# Mutations in a minibinder against MobC

The target was MobC, a bacterial relaxosome protein involved in plasmid mobilization. Its binding site lay mainly along two helices and the loop between them.

Target sequence: MVERSKYIHIRVTPEEVDRIKERMEEAGIRSMTAYLLRMALNGFVIVMDLSDLKEILRLLQISGNNLNQYAKRANETGSIYREDIEELKNNQKEILQEMRKMLDKLTAIM

The starting design, an 85-residue binder with three helices: DDEDELIKAAKFLIKQAKKYIKAVEKSKNGAGIKVAAANIKIAKFILDLYKFIFEGPEAVEDKLSEEELIEAVEELIEEAEEDEE

Backbone model:
């Protein structure tokens, strides 16, 4: 059985309490405890922008489509093509660059 | 919506990378196999990151800390850069 047995005490201004409650309402979270724990433990999620996820999505779709084509070509011809390998490397580089942007945002929290 | 598409894209990438590796595994040229295997690692990491962000740390096995997640991403980036050379 997991119990919460410790307290964390913070002092806040009335404006800070109002702001926290506004943010809780926007997130659909009714418990102050649950909200604060979520923010403190999962804070990097708050910093991440949906546009970063959309770009990664686009690059994953491109890479998967390309790999499908390269596998088909390799099976049909029995050969491996240097340009296919170069395109795979370029697609991978783009994905890693987008992951690096996400990492930079996470380190900004720390 | 966008989260569901990310999961679908990551799983699609893993499937296609495994298909490519199988298609070329008898080749003595390992460069394509290395890149495809790295893509599988990247896609699996993205799936774990999605679970951590959207579902919370309990959804990820062994409750990765933020520092461990950052270190894992840095390791993947460094590994892939070494393979490019």
């Amino acid at each position: 059985m997991v119990e919460r047995s410790k307290y964390i005490h913070i002092r806040v201004t009335p404006e800070e309490v109002d702001r926290i409650k506004e943010r809780m309402e926007e997130a659909g979270i009714r418990s102050m405890t649950a909200y604060l724990l979520r923010m403190a433990l999962n804070g990097f999620v708050i910093v991440m922008d949906l546009s970063d996820l959309k770009e990664i999505l686009r690059l994953l779709q491109i890479s998967g489509n390309n790999l499908n084509q390269y596998a088909k070509r390799a099976n049909e011809t029995g050969s491996i093509y240097r340009e296919d390998i170069e395109e795979l490397k370029n697609n991978q580089k783009e994905i890693l660059q987008e992951m690096r942007k996400m990492l930079d945002k996470l380190t900004a929290i720390m | 919506d966008d989260e569901d598409e990310l999961i679908k894209a990551a799983k699609f990438l893993i499937k296609q990378a495994k298909k490519y590796i199988k298609a070329v595994e008898k080749s003595k040229n390992g460069a394509g196999i290395k890149v495809a295997a790295a893509n599988i690692k990247i896609a699996k990491f993205i799936l774990d990151l999605y679970k951590f962000i959207f579902e919370g740390p309990e959804a990820v096995e062994d409750k990765l800390s933020e520092e461990e997640l950052i270190e894992a991403v840095e390791e993947l980036i460094e590994e892939a850069e070494e393979d490019e050379e």

Structures and binding effects alike were computed, not measured. Each step mutated the current lead, meaning the best design so far, and was compared with it. All mutations were in the binder.

## Step 1: A9F+E74L

Binder Ala9 rested against target Leu60, while binder Glu74 had no steady partner. Compared with the starting design, A9F+E74L was predicted to reduce affinity. The variant could not be placed reliably and was dropped. Phenylalanine may have crowded a space suited to alanine, though neither mutation was tested alone.

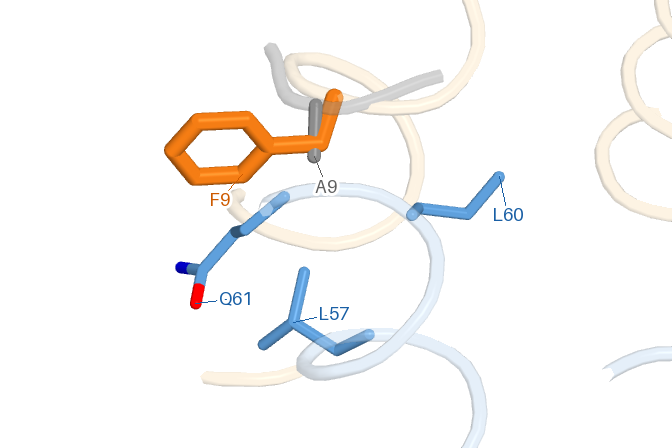
A9F with target Leu57, Leu60 and Gln61, showing the old side chain in gray, the new one in orange and target residues in blue. Each close-up shows one of several predicted models, with close polar atoms joined by dashes; the discussion ignores those that don't recur across predictions.

## Step 2: D2W+G32Y+E66Q

Binder Asp2 formed a salt bridge with target Lys54, while binder Gly32 and Glu66 grazed target Ile85 and Phe44, respectively. The predicted affinity conferred by D2W+G32Y+E66Q fell far behind that of the current lead. No dependable binding arrangement emerged. The loss of a charge pair and the addition of two bulky rings were both plausible causes.

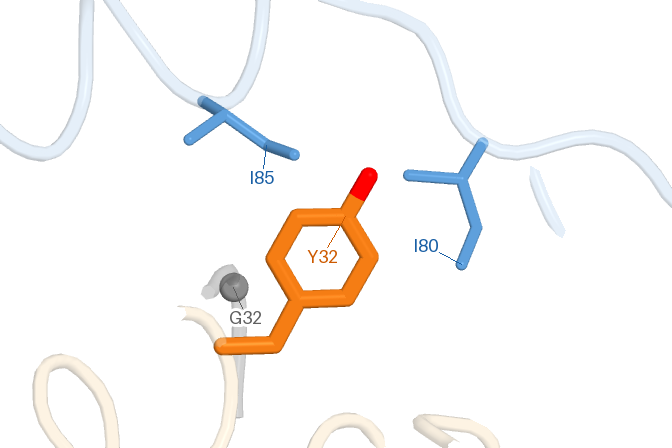
G32Y, laid onto the earlier design's pose, with target Ile80 and Ile85.

## Step 3: F52M

Binder Phe52, in helix 2, only brushed target Asn42. Computed binding strength for F52M seemed level with the current lead, which was retained. The methionine lay against target Phe44, and binder Glu84 gained a salt bridge with target Lys93. The added contacts did not explain the unchanged result.

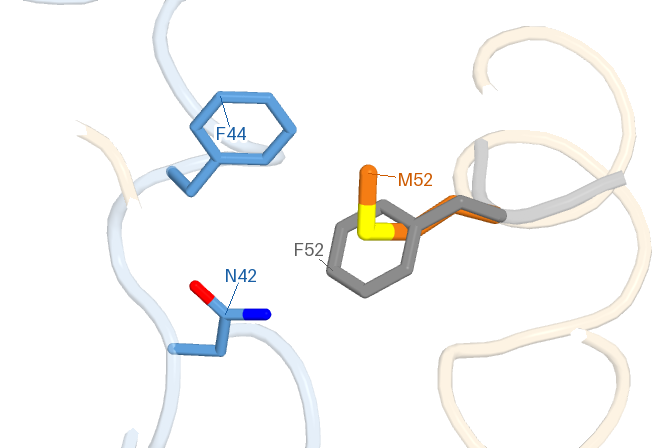
F52M with target Asn42 and Phe44.

## Step 4: L6V+N29L

Binder Leu6 contacted target Leu57, and binder Asn29, in a loop, skimmed target Ile80 and Ile85. L6V+N29L was predicted to preserve affinity and was not carried forward. The valine still met target Leu57, and the new leucine reached target Ile80. The binder shifted, gaining some helix 1 contacts and losing others, which may have cancelled out.

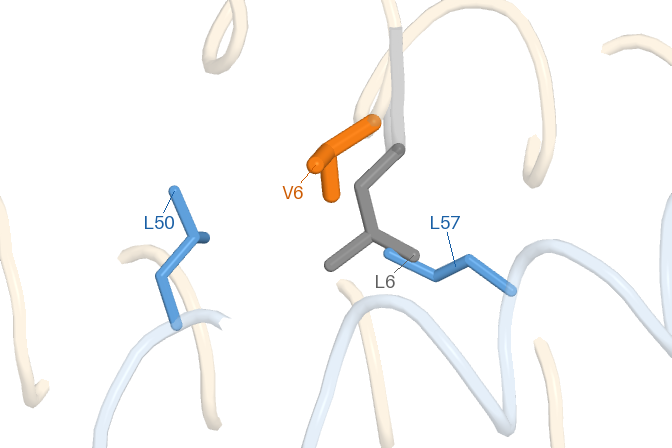
L6V with target Leu50 and Leu57, the old binder laid onto the new pose.

## Step 5: Q16Y+A17F+V35H

Binder Gln16 lay across target Gly64, Leu67 and Asn68, and its neighbor Ala17 grazed that leucine. Binder Val35 met target Leu88 and Lys89. The modelled affinity of Q16Y+A17F+V35H trailed the current lead's by a wide margin, and its placement was uncertain. All three side chains grew, suggesting overcrowding between the helices.

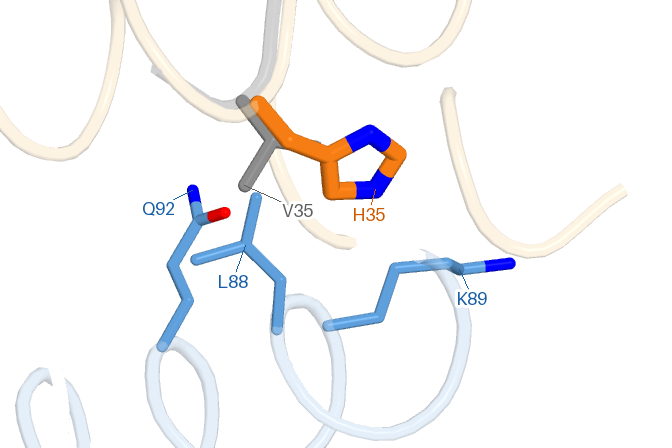
V35H with target Leu88, Lys89 and Gln92.

## Step 6: E5D+N39R+I70V

Binder Glu5 contacted target Leu57, and binder Ile70 met target Leu103. Binder Asn39 lightly touched target Ser63, Leu67, Leu88 and Gln92. Predicted binding for E5D+N39R+I70V seemed far weaker than for the current lead. No reliable complex was obtained. A long, charged arginine may have been hard to fit among so many neighbors, although the two shortened side chains could also have contributed.

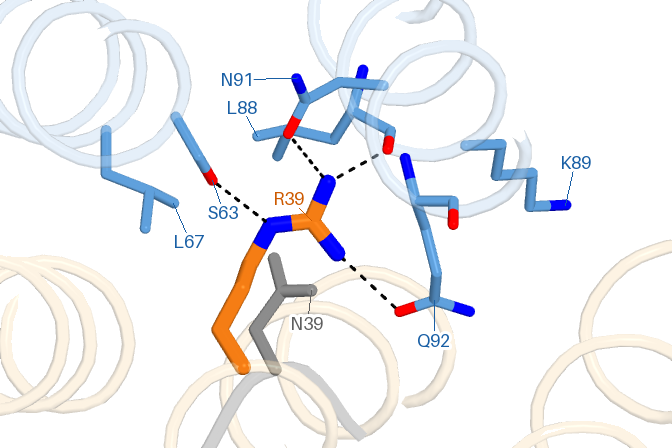
N39R with target residues including Ser63, Leu67, Leu88 and Gln92.

## Step 7: E66V

Binder Glu66, in helix 3, made only glancing contact with target Phe44. Compared with the current lead, E66V was predicted to enhance affinity, and it was carried forward.

The binder shifted, and the valine settled against target Met99 and Leu103, while binder Asn39 gained a hydrogen bond to target Ser63. This hydrophobic patch probably suited valine better than glutamate, whose charge is costly to remove from water.

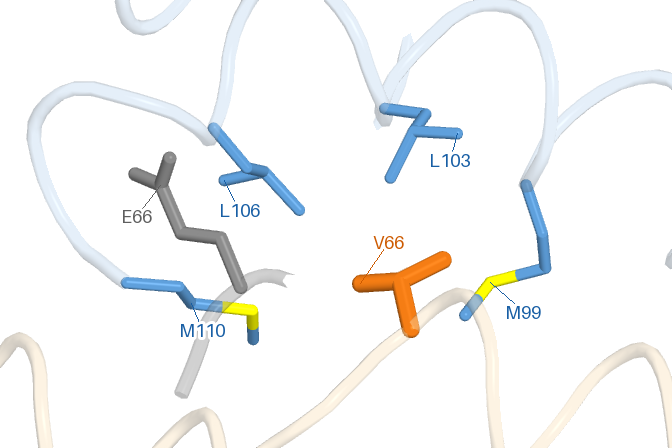
E66V with target Met99, Leu103, Leu106 and Met110, the old binder laid onto the new pose.

## Step 8: K19E+I53S

Binder Lys19 hydrogen-bonded to target Asn68, and binder Ile53 brushed target Met48. The expected affinity conferred by K19E+I53S trailed that of the current lead. The glutamate merely skimmed target Ala71, and the serine found no steady partner. Losing the hydrogen bond, the hydrophobic side chain or both may have outweighed contacts gained elsewhere.

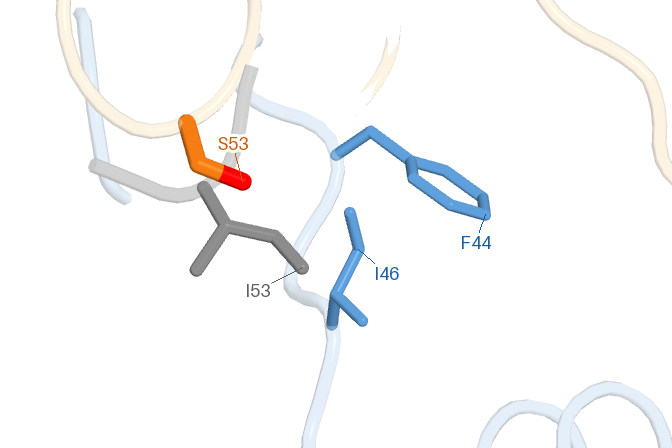
I53S with target Phe44 and Ile46, the old binder laid onto the new pose.

## Step 9: L6K+A31G

Binder Leu6 sat against target Leu57, while binder Ala31 just reached target Ile85. Computed binding strength for L6K+A31G seemed far lower than for the current lead, and the binder's position was unresolved. Lysine may have brought charge into a hydrophobic contact, and the flexibility of glycine could have destabilized helix 2.

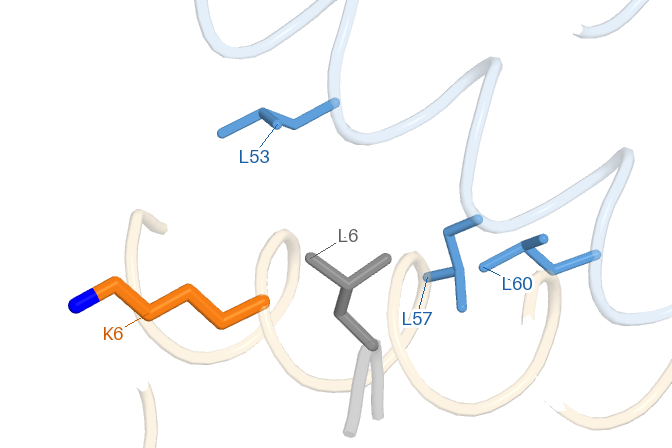
L6K, laid onto the earlier design's pose, with target Leu53, Leu57 and Leu60.

## Step 10: G32I+I42L

Binder Gly32 lightly touched target Ile85, and binder Ile42 rested on target Ile95. G32I+I42L was predicted to reduce affinity relative to the current lead.

The new isoleucine met target Ile80 and Ile85, and the leucine met target Ile95 and Met99. However, the binder moved, separating its Asn29 from target Ile80 and its Val66 from target Met99. The local gains perhaps came at the expense of the overall fit.

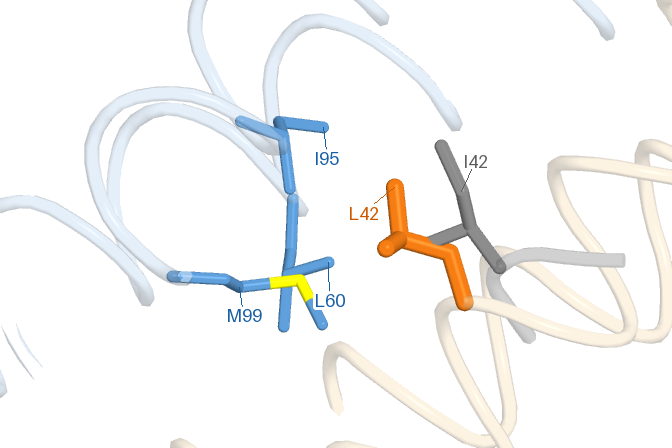
I42L with target Leu60, Ile95 and Met99.

## Step 11: D2W+Y20I+L64F

Binder Asp2 paired with target Lys54, and binder Tyr20 nestled among target Leu67, Tyr70, Ala71 and Leu88. Binder Leu64 had no lasting contact. The predicted affinity of D2W+Y20I+L64F fell far below the current lead's.

The salt bridge was gone, the isoleucine did not reach target Leu88, and the phenylalanine found no steady partner. Either loss could have mattered, since tryptophan cannot pair charges and isoleucine lacks the length and broad ring of tyrosine.

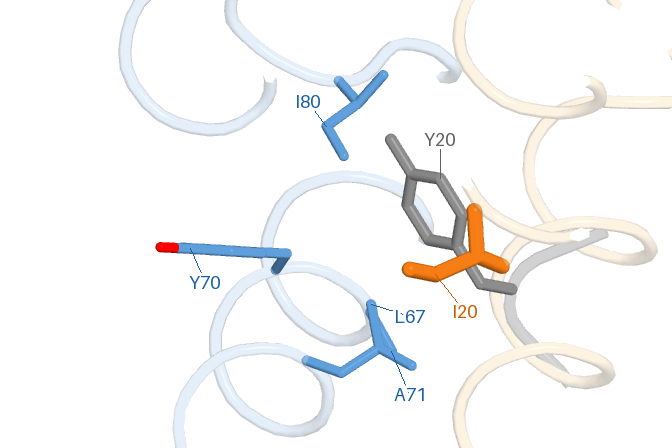
Y20I with target Leu67, Tyr70, Ala71 and Ile80, the old binder laid onto the new pose.

## Step 12: I46K+E67H

Binder Ile46 contacted target Leu60, and binder Glu67 lay against target Leu103. Modelled binding for I46K+E67H seemed much weaker than for the current lead. The variant had no trustworthy placement. Burying a lysine among hydrophobic residues was a likely cause, though its effect was not separated from that of the histidine.

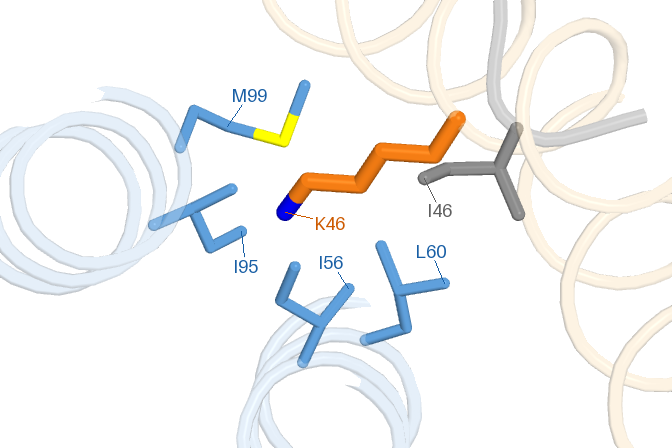
I46K, laid onto the earlier design's pose, with target Ile56, Leu60, Ile95 and Met99.

## Step 13: A38R+F45L

Binder Ala38 grazed target Gln92, and binder Phe45 leaned on target Met99. A38R+F45L was predicted to enhance affinity, and both mutations joined E66V in the current lead.

The arginine lay along target Gln92 and hydrogen-bonded to it, while the leucine only brushed target Met99. The binder shifted, its Asn39 also bonding to that glutamine while its Val66 and Glu67 lost contacts. Arginine's reach and hydrogen-bond donors plausibly helped, but the smaller leucine may also have allowed helix 2 to settle.

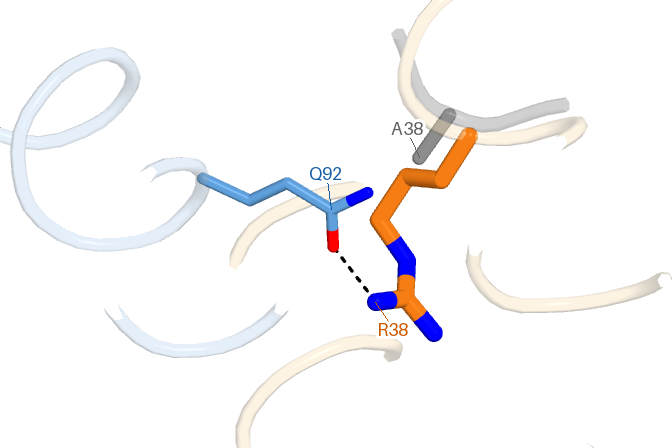
A38R with target Gln92.

## Step 14: V35S+L49V+I70E

Binder Val35 touched target Ile85, Leu88 and Lys89. Binder Leu49 met target Met102 and Leu103, sharing the latter with binder Ile70. The computed affinity conferred by V35S+L49V+I70E roughly equalled that of the current lead, which stayed in place.

The serine kept target Leu88 and a backbone hydrogen bond to target Gln92, and both other new residues kept target Leu103. The glutamate also hydrogen-bonded to target Thr107, perhaps offsetting the reduced packing and the like charge of nearby target Asp104.

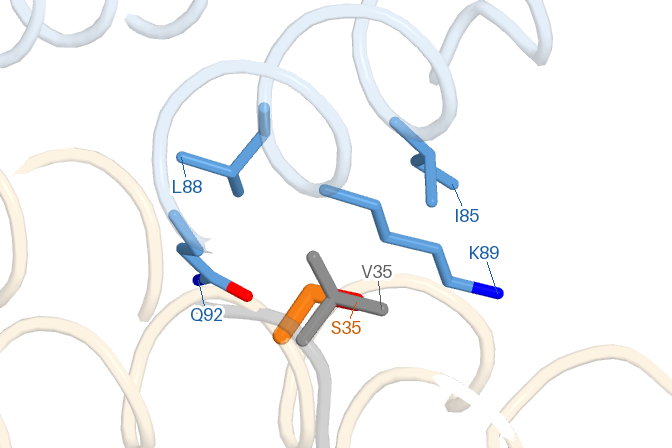
V35S with target Ile85, Leu88, Lys89 and Gln92.

## Step 15: N29S+I77L

Binder Asn29 skimmed target Ile80 and Ile85, while binder Ile77 contacted target Leu96. Predicted binding strength for N29S+I77L seemed higher than for the current lead, and both mutations were kept.

The serine rested on target Ile80, and the leucine spanned target Lys93 and Leu96. Binder Ala23 and Ser27 regained contacts, although others were lost. A smaller loop residue and a differently branched side chain could each have allowed a closer fit.

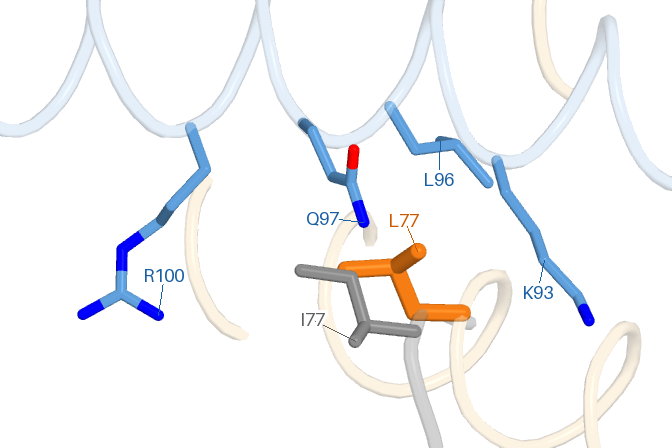
I77L with target Lys93, Leu96, Gln97 and Arg100.

## Step 16: S29V

Binder Ser29 sat against target Ile80. Compared with the current lead, S29V was predicted to reduce affinity, so serine stayed.

Valine kept the same partner. Despite gains elsewhere, binder Ala23 lost target Ala71, and binder Leu77 lost target Lys93. A small polar residue may have suited the shape of this loop better than valine, which branches close to the backbone.

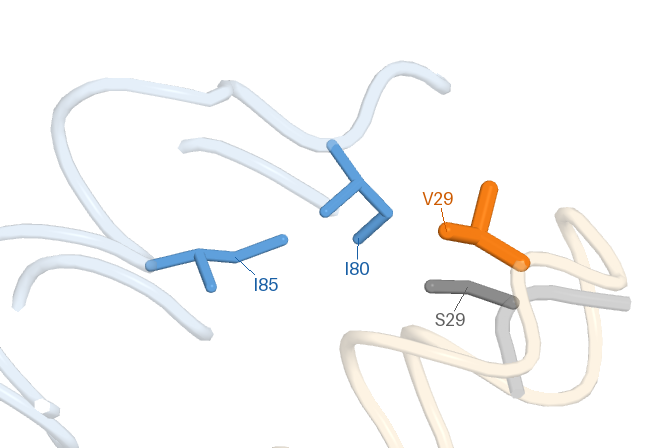
S29V with target Ile80 and Ile85.

## Step 17: V24A+I46V+A80I

Binder Val24 touched target Ile80, binder Ile46 met target Leu60 and Met99, and binder Ala80 lay against target Lys93. The predicted affinity conferred by V24A+I46V+A80I exceeded that of the current lead, and all three were kept.

Both smaller residues retained their partners, while the new isoleucine extended across target Lys89, Gln92 and Lys93. Binder Ser27 gained a hydrogen bond to the backbone of target Gly78. Covering the hydrocarbon portions of those long polar side chains may have helped, although no mutation was isolated.

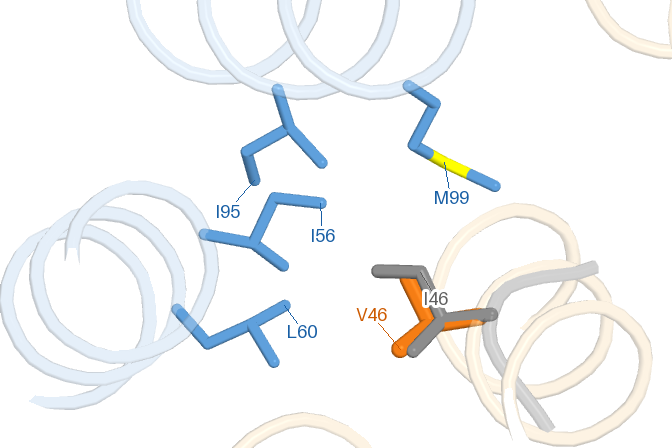
I46V with target Ile56, Leu60, Ile95 and Met99.

## The final design: V24A+N29S+A38R+F45L+I46V+E66V+I77L+A80I

The design from step 17 was the best overall. It was predicted to bind far better than the starting design, and its interface was modelled with confidence.

Final sequence: DDEDELIKAAKFLIKQAKKYIKAAEKSKSGAGIKVAARNIKIAKLVLDLYKFIFEGPEAVEDKLSVEELIEAVEELLEEIEEDEE

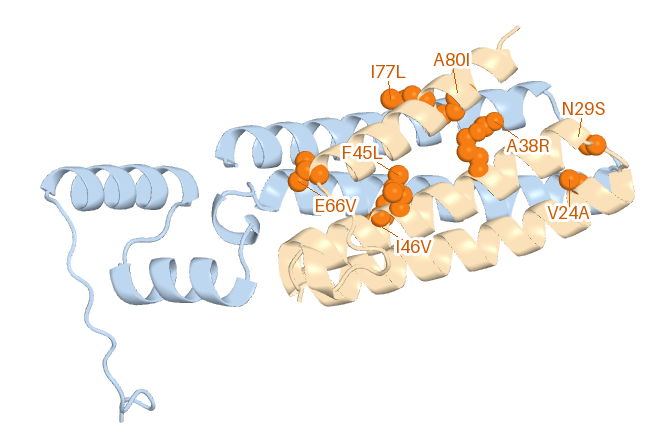
The final complex, with the target in pale blue, the binder in pale orange and side chains that differ from the start as orange spheres.

## What MobC wanted from a binder

On binder helix 1, the predictions favored a hydrophobic residue at position 6 against target Leu57, a small one at 9 against target Leu60, and an aromatic at 20 reaching target Leu67, Tyr70 and Leu88. Binder Phe12 and Gln16 covered target Gly64, and binder Lys19 hydrogen-bonded to target Asn68. At loop position 29, serine was preferred to valine.

On binder helices 2 and 3, they favored aliphatic residues at 42, 45, 46, 49, 77 and 80, facing the target helix that carries Lys93, Leu96, Met99 and Leu103. Binder Arg38 supplied a hydrogen bond to target Gln92. Valine in place of glutamate at binder position 66 was the only gain traced to a single mutation, and it ended up beside target Met110. Binder positions 35, 49 and 70 tolerated a joint change, and 52 accepted methionine.

The predictions disfavored binders with positive charge at 6, 39 or 46, added bulk at 9, 16, 17 or 32, or the tested replacements of Asp2, Lys19 and Tyr20. Those mutations all came in combinations, so each was a reason for caution and none was an established cause.